# Reshaping a minibinder against CheY, one round at a time

The target was CheY from Oligoflexales, a response regulator of the bacterial chemotaxis family.

Target sequence: MTEKKSLLIIDDEGDIAEILATLLEDEFECEYVVSGEEGLNKIQTNQYSAIITDLEMPDISGINIIKTVRENNDNIPIFISTGHDHAHPKVQTALSIGAQAALHKPFLDPDDLIATLKPHLG

The starting design was an 84-residue minibinder: NESRRSERRRRILEARLRQFILVLERGEMSIEELEEELRKLLAKFTKEDLEEFLEMFERVAESYPGDESWERIREVILKALEEK

The two are predicted to dock like this:
């Protein structure tokens, strides 16, 4: 039996975070938090295989999550959760500073999510 | 283990339904786009999953009687079920 990889989901919309965690629970061990501050705290105190962060949170933006993690020489895979399409400047900025890929809301198909996540998890 | 697997399967179906309902309620996607995404998703369901999905959908739909968007989505689900 292979050990499931752990994911941290950071999204201030708790319903969305819970839905995402539920859709991924068959393949991953998911934990979610509902603020950027909680997210950074978890990253500092735990080891995760990857982080999924929303871009727009009222306390700490997803872009700042990415910056903070990368500034600490942490190469952990980071994915952004967003309602913006791929061309949006915030999505492009996040990818340019270290996000691996975007997961585009709404999340309806776990197979699509898993196909995006799995290639970057090692 | 059978009971746990059945419960997990049901929770995943409920999460899929809940996201679908949120998209409808918030107007985040056109109804035409949503119908297409729903058809893709439902094509992957077993008949048993689809029957359960419909039952869950109908319970929530009771809060929106006569709503045209909800009627259109119901028809997508029913058509998918007929094809199983």
């Amino acid at each position: 039996m292979t050990e499931k990889k752990s994911l941290l989901i950071i999204d201030d919309e708790g319903d969305i975070a819970e839905i995402l965690a539920t859709l991924l629970e068959d393949e991953f061990e998911c934990e979610y938090v509902v603020s950027g501050e909680e997210g950074l705290n978890k990253i500092q105190t735990n080891q995760y295989s990857a982080i999924i962060t929303d871009l727009e949170m009222p306390d700490i933006s997803g872009i700042n999550i990415i910056k903070t993690v990368r500034e600490n020489n942490d190469n952990i895979p980071i994915f952004i959760s967003t309602g913006h399409d791929h061309a949006h400047p915030k999505v492009q900025t996040a990818l340019s500073i270290g996000a691996q890929a975007a997961l585009h809301k709404p999340f309806l198909d776990p197979d699509d999510l898993i196909a995006t996540l799995k290639p970057h998890l090692g | 283990n059978e009971s746990r697997r059945s419960e997990r399967r049901r929770r995943i179906l409920e999460a899929r339904l809940r996201q679908f309902i949120l998209v409808l309620e918030r107007g985040e996607m056109s109804i035409e786009e949503l119908e297409e995404e729903l058809r893709k998703l439902l094509a992957k369901f077993t008949k048993e999953d689809l029957e359960e999905f419909l039952e869950m959908f109908e319970r929530v739909a009771e809060s929106y009687p006569g709503d045209e968007s909800w009627e259109r989505i119901r028809e997508v689900i029913l058509k998918a079920l007929e094809e199983k």

All structures and binding outcomes here came from computer models of the interface, with nothing measured.

The binder's first helix lay across the target. Its Arg8, Arg11 and Arg18 formed salt bridges with target Asp26, Glu25 and Glu18, respectively, while its Ala15 rested on target Thr22 and Leu23. Binder Gln19 reached target Ile19 and the loop residues Pro106, Phe107 and Leu108, and binder Val23 and Met29 also met Pro106. From the second helix, Leu41 touched target Asp109, and Lys44 paired with Asp109 and Asp111.

Every swap below was made in the binder, starting from the best design so far.

## Round 1

Arginine 16 to phenylalanine was paired with lysine 44 to histidine. Arg16 had rested against target Pro110, and Lys44 had bridged to target Asp109 and Asp111.

The variant ranked lower and was dropped. It could not be placed reliably on the target. Losing positive charge beside an acidic patch was a plausible cause, though either swap could have been responsible.

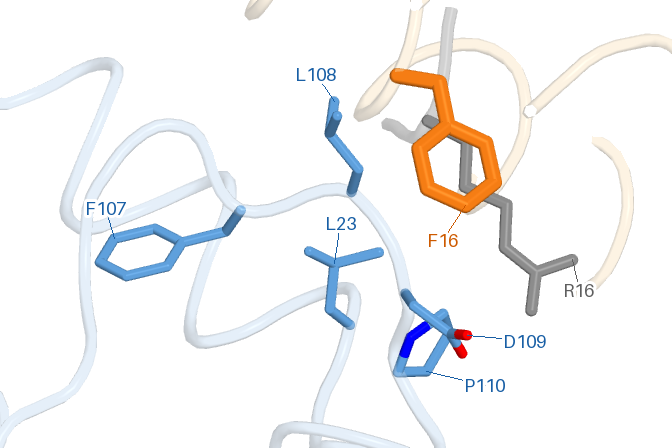
Arginine 16 to phenylalanine near target Leu108, Asp109 and Pro110, with the old side chain gray, the new one orange and target residues blue. These views use one predicted model apiece and draw its polar contacts as dashes; the discussion ignores those that don't recur across predictions.

## Round 2

This round changed glutamine 19 to isoleucine. The glutamine had lain against target Ile19, Pro106, Phe107 and Leu108.

Predicted binding was about the same, and the starting design stayed. The isoleucine kept these partners except Pro106, and binder Leu41 lost touch with target Asp109. A better match to the nonpolar surface may have been offset by shorter reach.

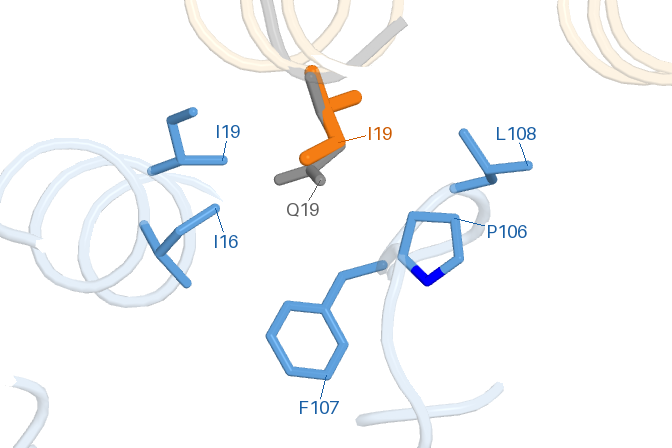
Glutamine 19 to isoleucine among target Ile19, Pro106, Phe107 and Leu108.

## Round 3

The swap was arginine 18 to proline, in the first helix. Arg18 had paired with target Glu18 and leaned on target Ile19.

It was predicted to diminish binding sharply and was discarded. No dependable pose emerged. Proline has neither a charge nor the backbone hydrogen that a helix needs, so it probably cost the salt bridge and distorted the helix too.

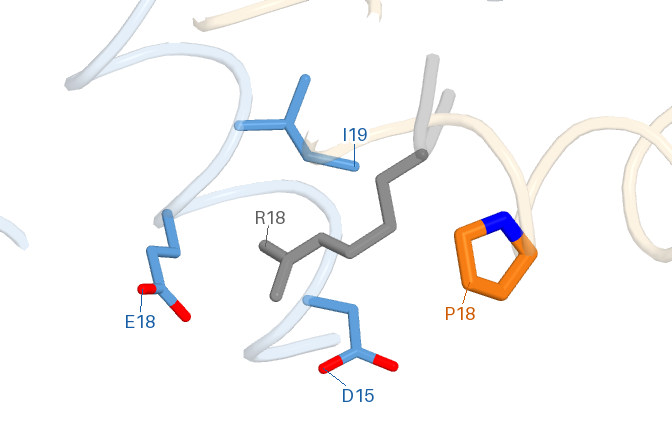
Arginine 18 to proline, overlaid on the earlier design's pose beside target Asp15, Glu18 and Ile19.

## Round 4

Leucine 22 to isoleucine came with leucine 34 to phenylalanine. Leu22 had only grazed target Asp15, Ile16 and Ile19, and Leu34 had no consistent target partner.

The ranking hardly moved, and neither swap was kept. Ile22 settled against target Ile16, while Phe34 remained out of steady contact. Such modest changes at or beyond the rim seemed to matter little.

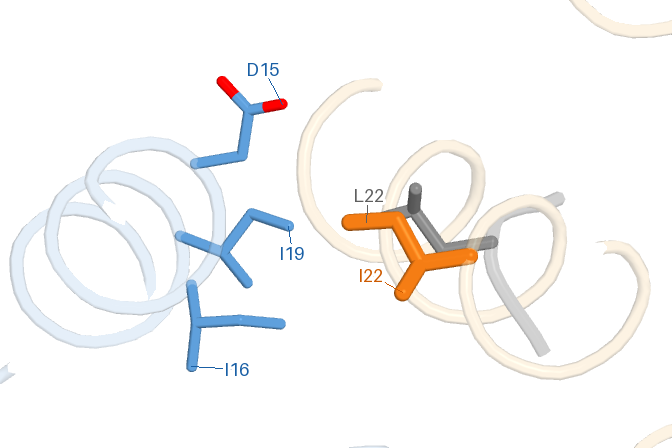
Leucine 22 to isoleucine near target Asp15, Ile16 and Ile19.

## Round 5

Leucine 22 to tyrosine was combined with lysine 44 to asparagine. Leu22 had skimmed target Asp15, Ile16 and Ile19, while Lys44 had paired with Asp109 and Asp111.

This was a poorer predicted binder, with an uncertain pose, and it was set aside. The tyrosine may have been too bulky. However, this round and round 1 both removed Lys44, hinting that its charge mattered.

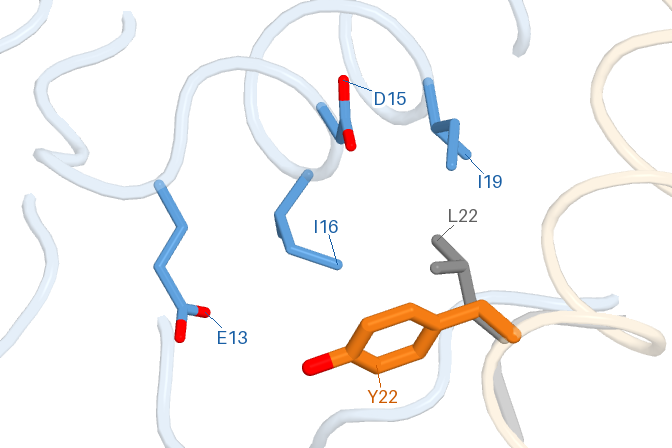
Leucine 22 to tyrosine, overlaid on the earlier design's pose near target Glu13, Asp15, Ile16 and Ile19.

## Round 6

The swaps were arginine 4 to glutamate and glutamine 19 to methionine. Arg4 had no steady target contact, whereas Gln19 had touched target Ile19, Pro106, Phe107 and Leu108.

The pair came out ahead in the prediction and became the best design so far. Glu4 also lacked a steady partner, and Met19 kept all the glutamine's contacts. Methionine is nonpolar like isoleucine but longer and more flexible, which may have suited this patch, although its effect was not separated from that of Glu4.

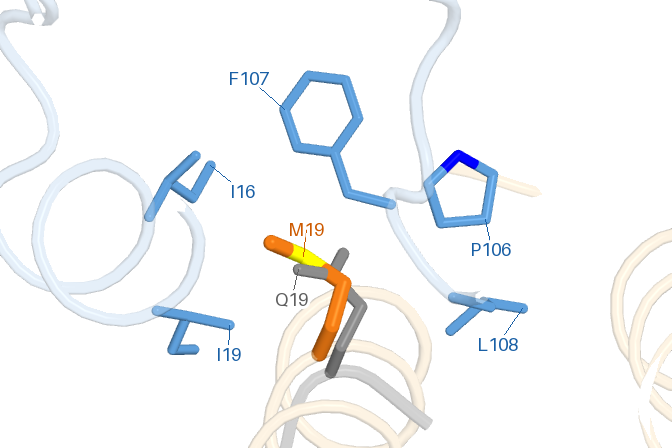
Glutamine 19 to methionine among target Ile19, Pro106, Phe107 and Leu108.

## Round 7

Leucine 22 to isoleucine returned, alongside glutamate 37 to leucine. Leu22 now rested on target Ile16, and Glu37 on target Leu108.

The combination ranked higher, and both swaps were carried forward. Ile22 only brushed target Asp15 and Ile19, while Leu37 kept the Leu108 contact. Removing a negative charge from beside a nonpolar residue in an acidic region seemed the likelier benefit, but neither swap was tested alone.

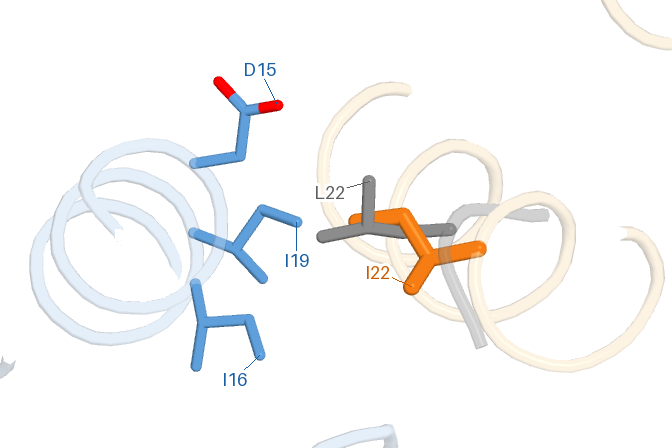
Leucine 22 to isoleucine beside target Asp15, Ile16 and Ile19.

## Round 8

Alanine 15 to glutamate was tried with arginine 18 to leucine. Ala15 had sat against target Thr22 and Leu23. Arg18 had bridged to target Asp15 and Glu18 and leaned on Ile19.

The variant fell far behind in the prediction and was rejected. Its placement on the target was unreliable. Glutamate may have crowded a snug site, and leucine could not form the salt bridges. Either or both could explain the drop.

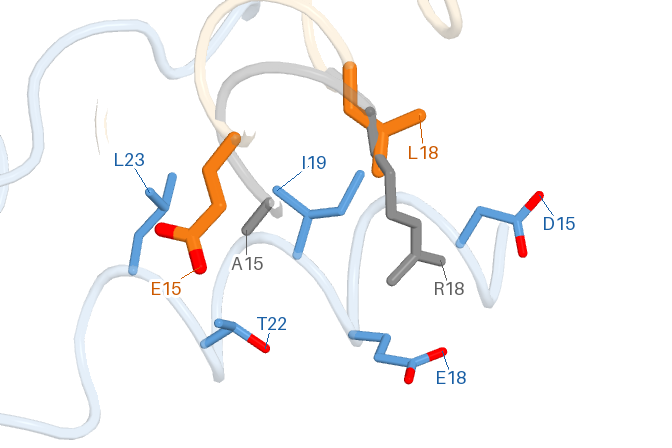
Alanine 15 to glutamate and arginine 18 to leucine, facing target Asp15, Glu18, Ile19, Thr22 and Leu23.

## Round 9

This round changed arginine 16 to glutamine. By now, Arg16 had a hydrogen bond to the backbone of target Leu108 and a salt bridge with Asp109.

The swap was predicted to boost binding and was adopted. Gln16 gave up the salt bridge, kept the hydrogen bond and nestled against target Leu23. A shorter hydrogen-bond donor apparently fitted better. The phenylalanine of round 1 could not have offered that bond.

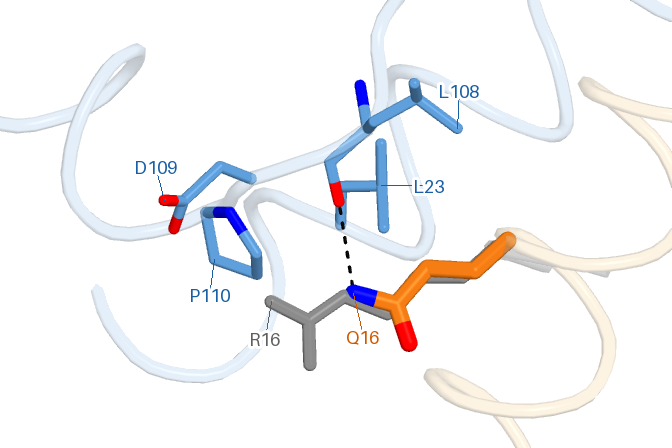
Arginine 16 to glutamine near target Leu23, Leu108 and Asp109.

## Round 10

The swap was arginine 11 to lysine, at a position that had paired with target Glu25.

It was computed to be roughly neutral, so Arg11 stayed. Lys11 preserved the salt bridge and also touched target Thr22, suggesting that either positive side chain could serve.

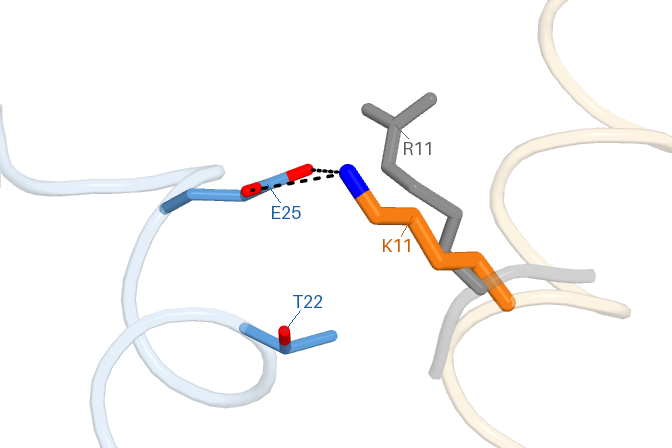
Arginine 11 to lysine beside target Thr22 and Glu25.

## Round 11

Isoleucine 12 to valine accompanied arginine 18 to lysine. Ile12 had lightly touched target Thr22, Leu23, Asp26 and Pro110. Arg18 had engaged target Asp15, Glu18 and Ile19.

The variant ranked about level and was not kept. Val12 no longer reached Asp26, and binder Ala15 lost target Leu23. Lys18 lost Glu18 but bridged to Asp15 and lay against Ile19. Unlike proline or leucine, it retained the positive charge, which probably explained the tolerance.

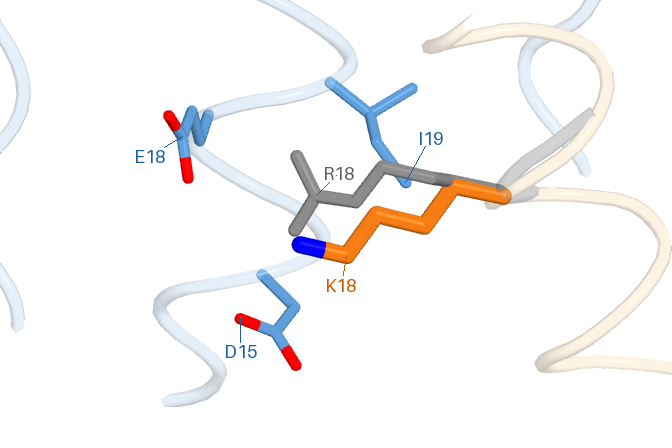
Arginine 18 to lysine near target Asp15, Glu18 and Ile19.

## Round 12

This round changed leucine 37 to tryptophan, in the second helix. Leu37 had rested on target Pro106 and Leu108.

The swap was computed to be strongly unfavorable, and leucine stayed. Trp37 touched Leu108 but lost Pro106. Its large, rigid ring system probably fitted poorly against the loop, despite being hydrophobic.

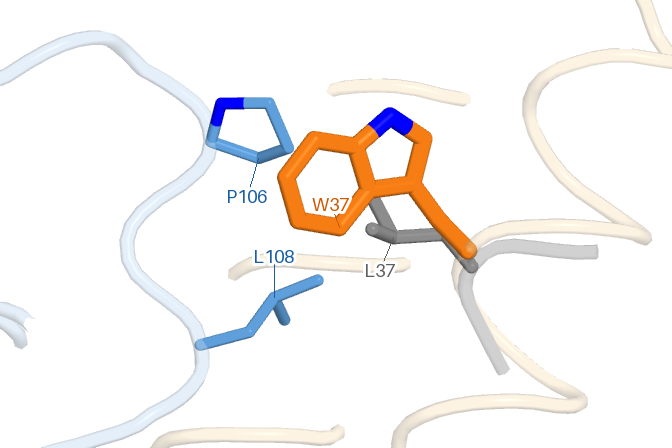
Leucine 37 to tryptophan beside target Pro106 and Leu108.

## Round 13

The swap was phenylalanine 20 to leucine. Phe20 had pressed against target Leu108.

The result was a better predicted binder and became the best design so far. Leu20 only grazed Leu108, and binder Leu37 lost its contact with that residue, while binder Lys44 regained a salt bridge to target Asp111. Less bulk may have let the binder settle differently, but the contacts did not clearly explain the gain.

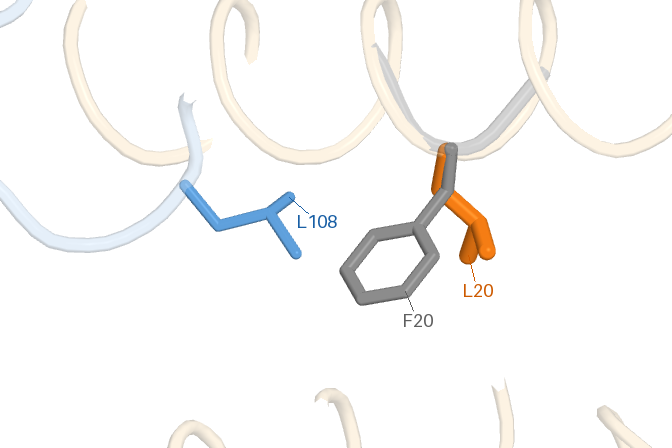
Phenylalanine 20 to leucine next to target Leu108.

## Round 14

Arginine 11 to lysine was tried again on the updated design, where Arg11 still paired with target Glu25.

Predicted binding was essentially unchanged, and arginine remained. Lysine once more kept the bridge and added target Thr22, supporting the idea that charge was what counted here.

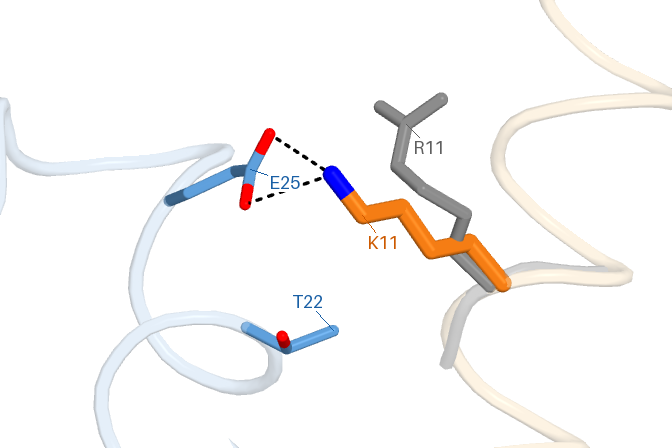
Arginine 11 to lysine near target Thr22 and Glu25.

## Round 15

Arginine 18 to lysine was paired with arginine 26 to glutamine. Arg18 had engaged target Asp15, Glu18 and Ile19, and Arg26 had formed a salt bridge with target Glu13.

The pair came out about even in the prediction and was not adopted. Lys18 held on to the arginine's partners, including Glu18 this time, while Gln26 only skimmed Glu13. The lost bridge appeared to contribute little.

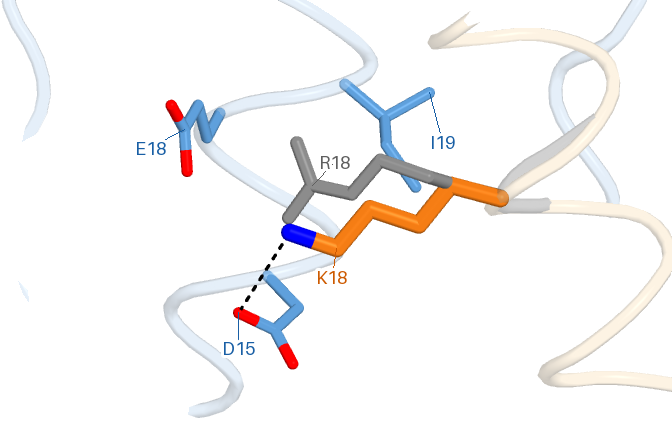
Arginine 18 to lysine facing target Asp15, Glu18 and Ile19.

## Round 16

Arginine 26 to glutamine was then tested alone, at the position that had paired with target Glu13.

The ranking held steady, and Arg26 stayed. Gln26 again made only glancing contact with Glu13. Salt bridges at an interface's edge compete with water, which may be why this one was dispensable.

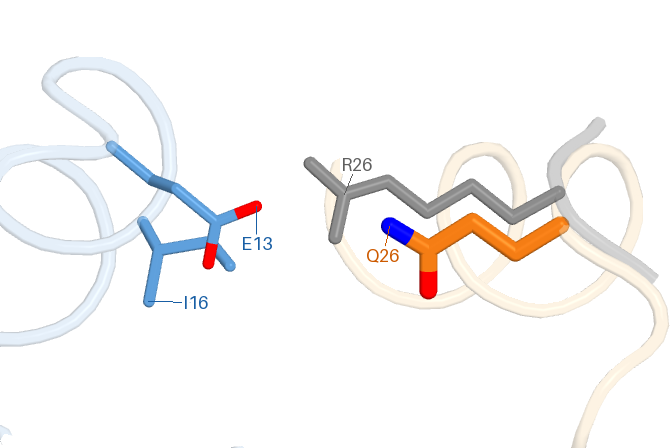
Arginine 26 to glutamine near target Glu13 and Ile16.

## Round 17

This round changed isoleucine 12 to valine by itself. Ile12 had brushed target Thr22, Leu23, Asp26 and Pro110.

The swap made little difference to predicted binding and was not kept. Val12 lost Asp26, and binder Lys44 stopped lying against target Asp109. Trimming such a lightly engaged side chain evidently cost little.

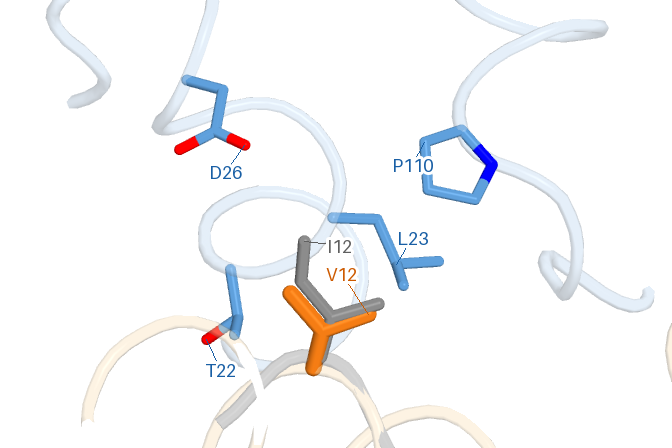
Isoleucine 12 to valine near target Thr22, Leu23, Asp26 and Pro110.

## The final design

The best design overall came from round 13: NESERSERRRRILEAQLRMLIIVLERGEMSIEELEELLRKLLAKFTKEDLEEFLEMFERVAESYPGDESWERIREVILKALEEK

It differed from the start at Glu4, Gln16, Met19, Leu20, Ile22 and Leu37. It ranked far higher than the starting design, and its interface was modelled with confidence.

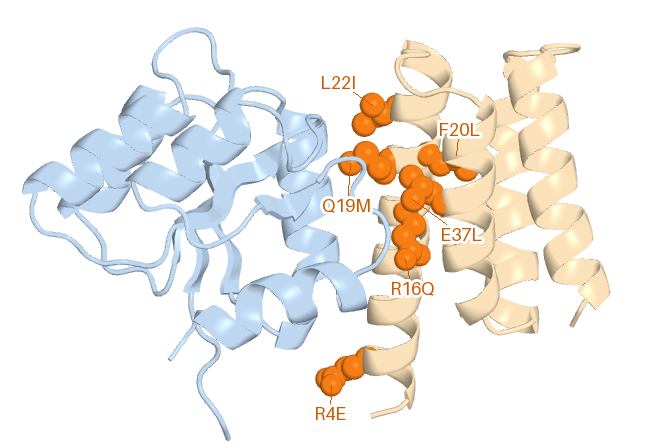
The final complex, with the target pale blue, the binder pale orange and side chains that differ from the start as orange spheres.

## What this target wants from a binder

The predictions favored a nonpolar center made of moderately sized side chains. Binder Met19 spanned target Ile16, Ile19 and Pro106 through Leu108. Binder Val23, Met29 and Leu37 gathered on target Pro106, and Leu41 covered Leu108 and Asp109. Small Ala15 fitted against target Ile19, Thr22 and Leu23, while neutral Gln16 hydrogen-bonded to the Leu108 backbone.

Around that center, the models favored positive charges facing the target's acids: binder position 18 toward Asp15 and Glu18, 11 toward Glu25, and probably 44 toward Asp109 and Asp111. Lysine did about as well as arginine at 11 and 18. Binder Arg8 paired with target Asp26 but was never varied, while the charge at 26 was optional.

The predictions argued against proline at binder position 18 and aromatic bulk near the target's loop, where leucine beat both Phe20 and Trp37. Glutamate at 15 and loss of the charge at 44 also looked risky, although both were tried only alongside other swaps.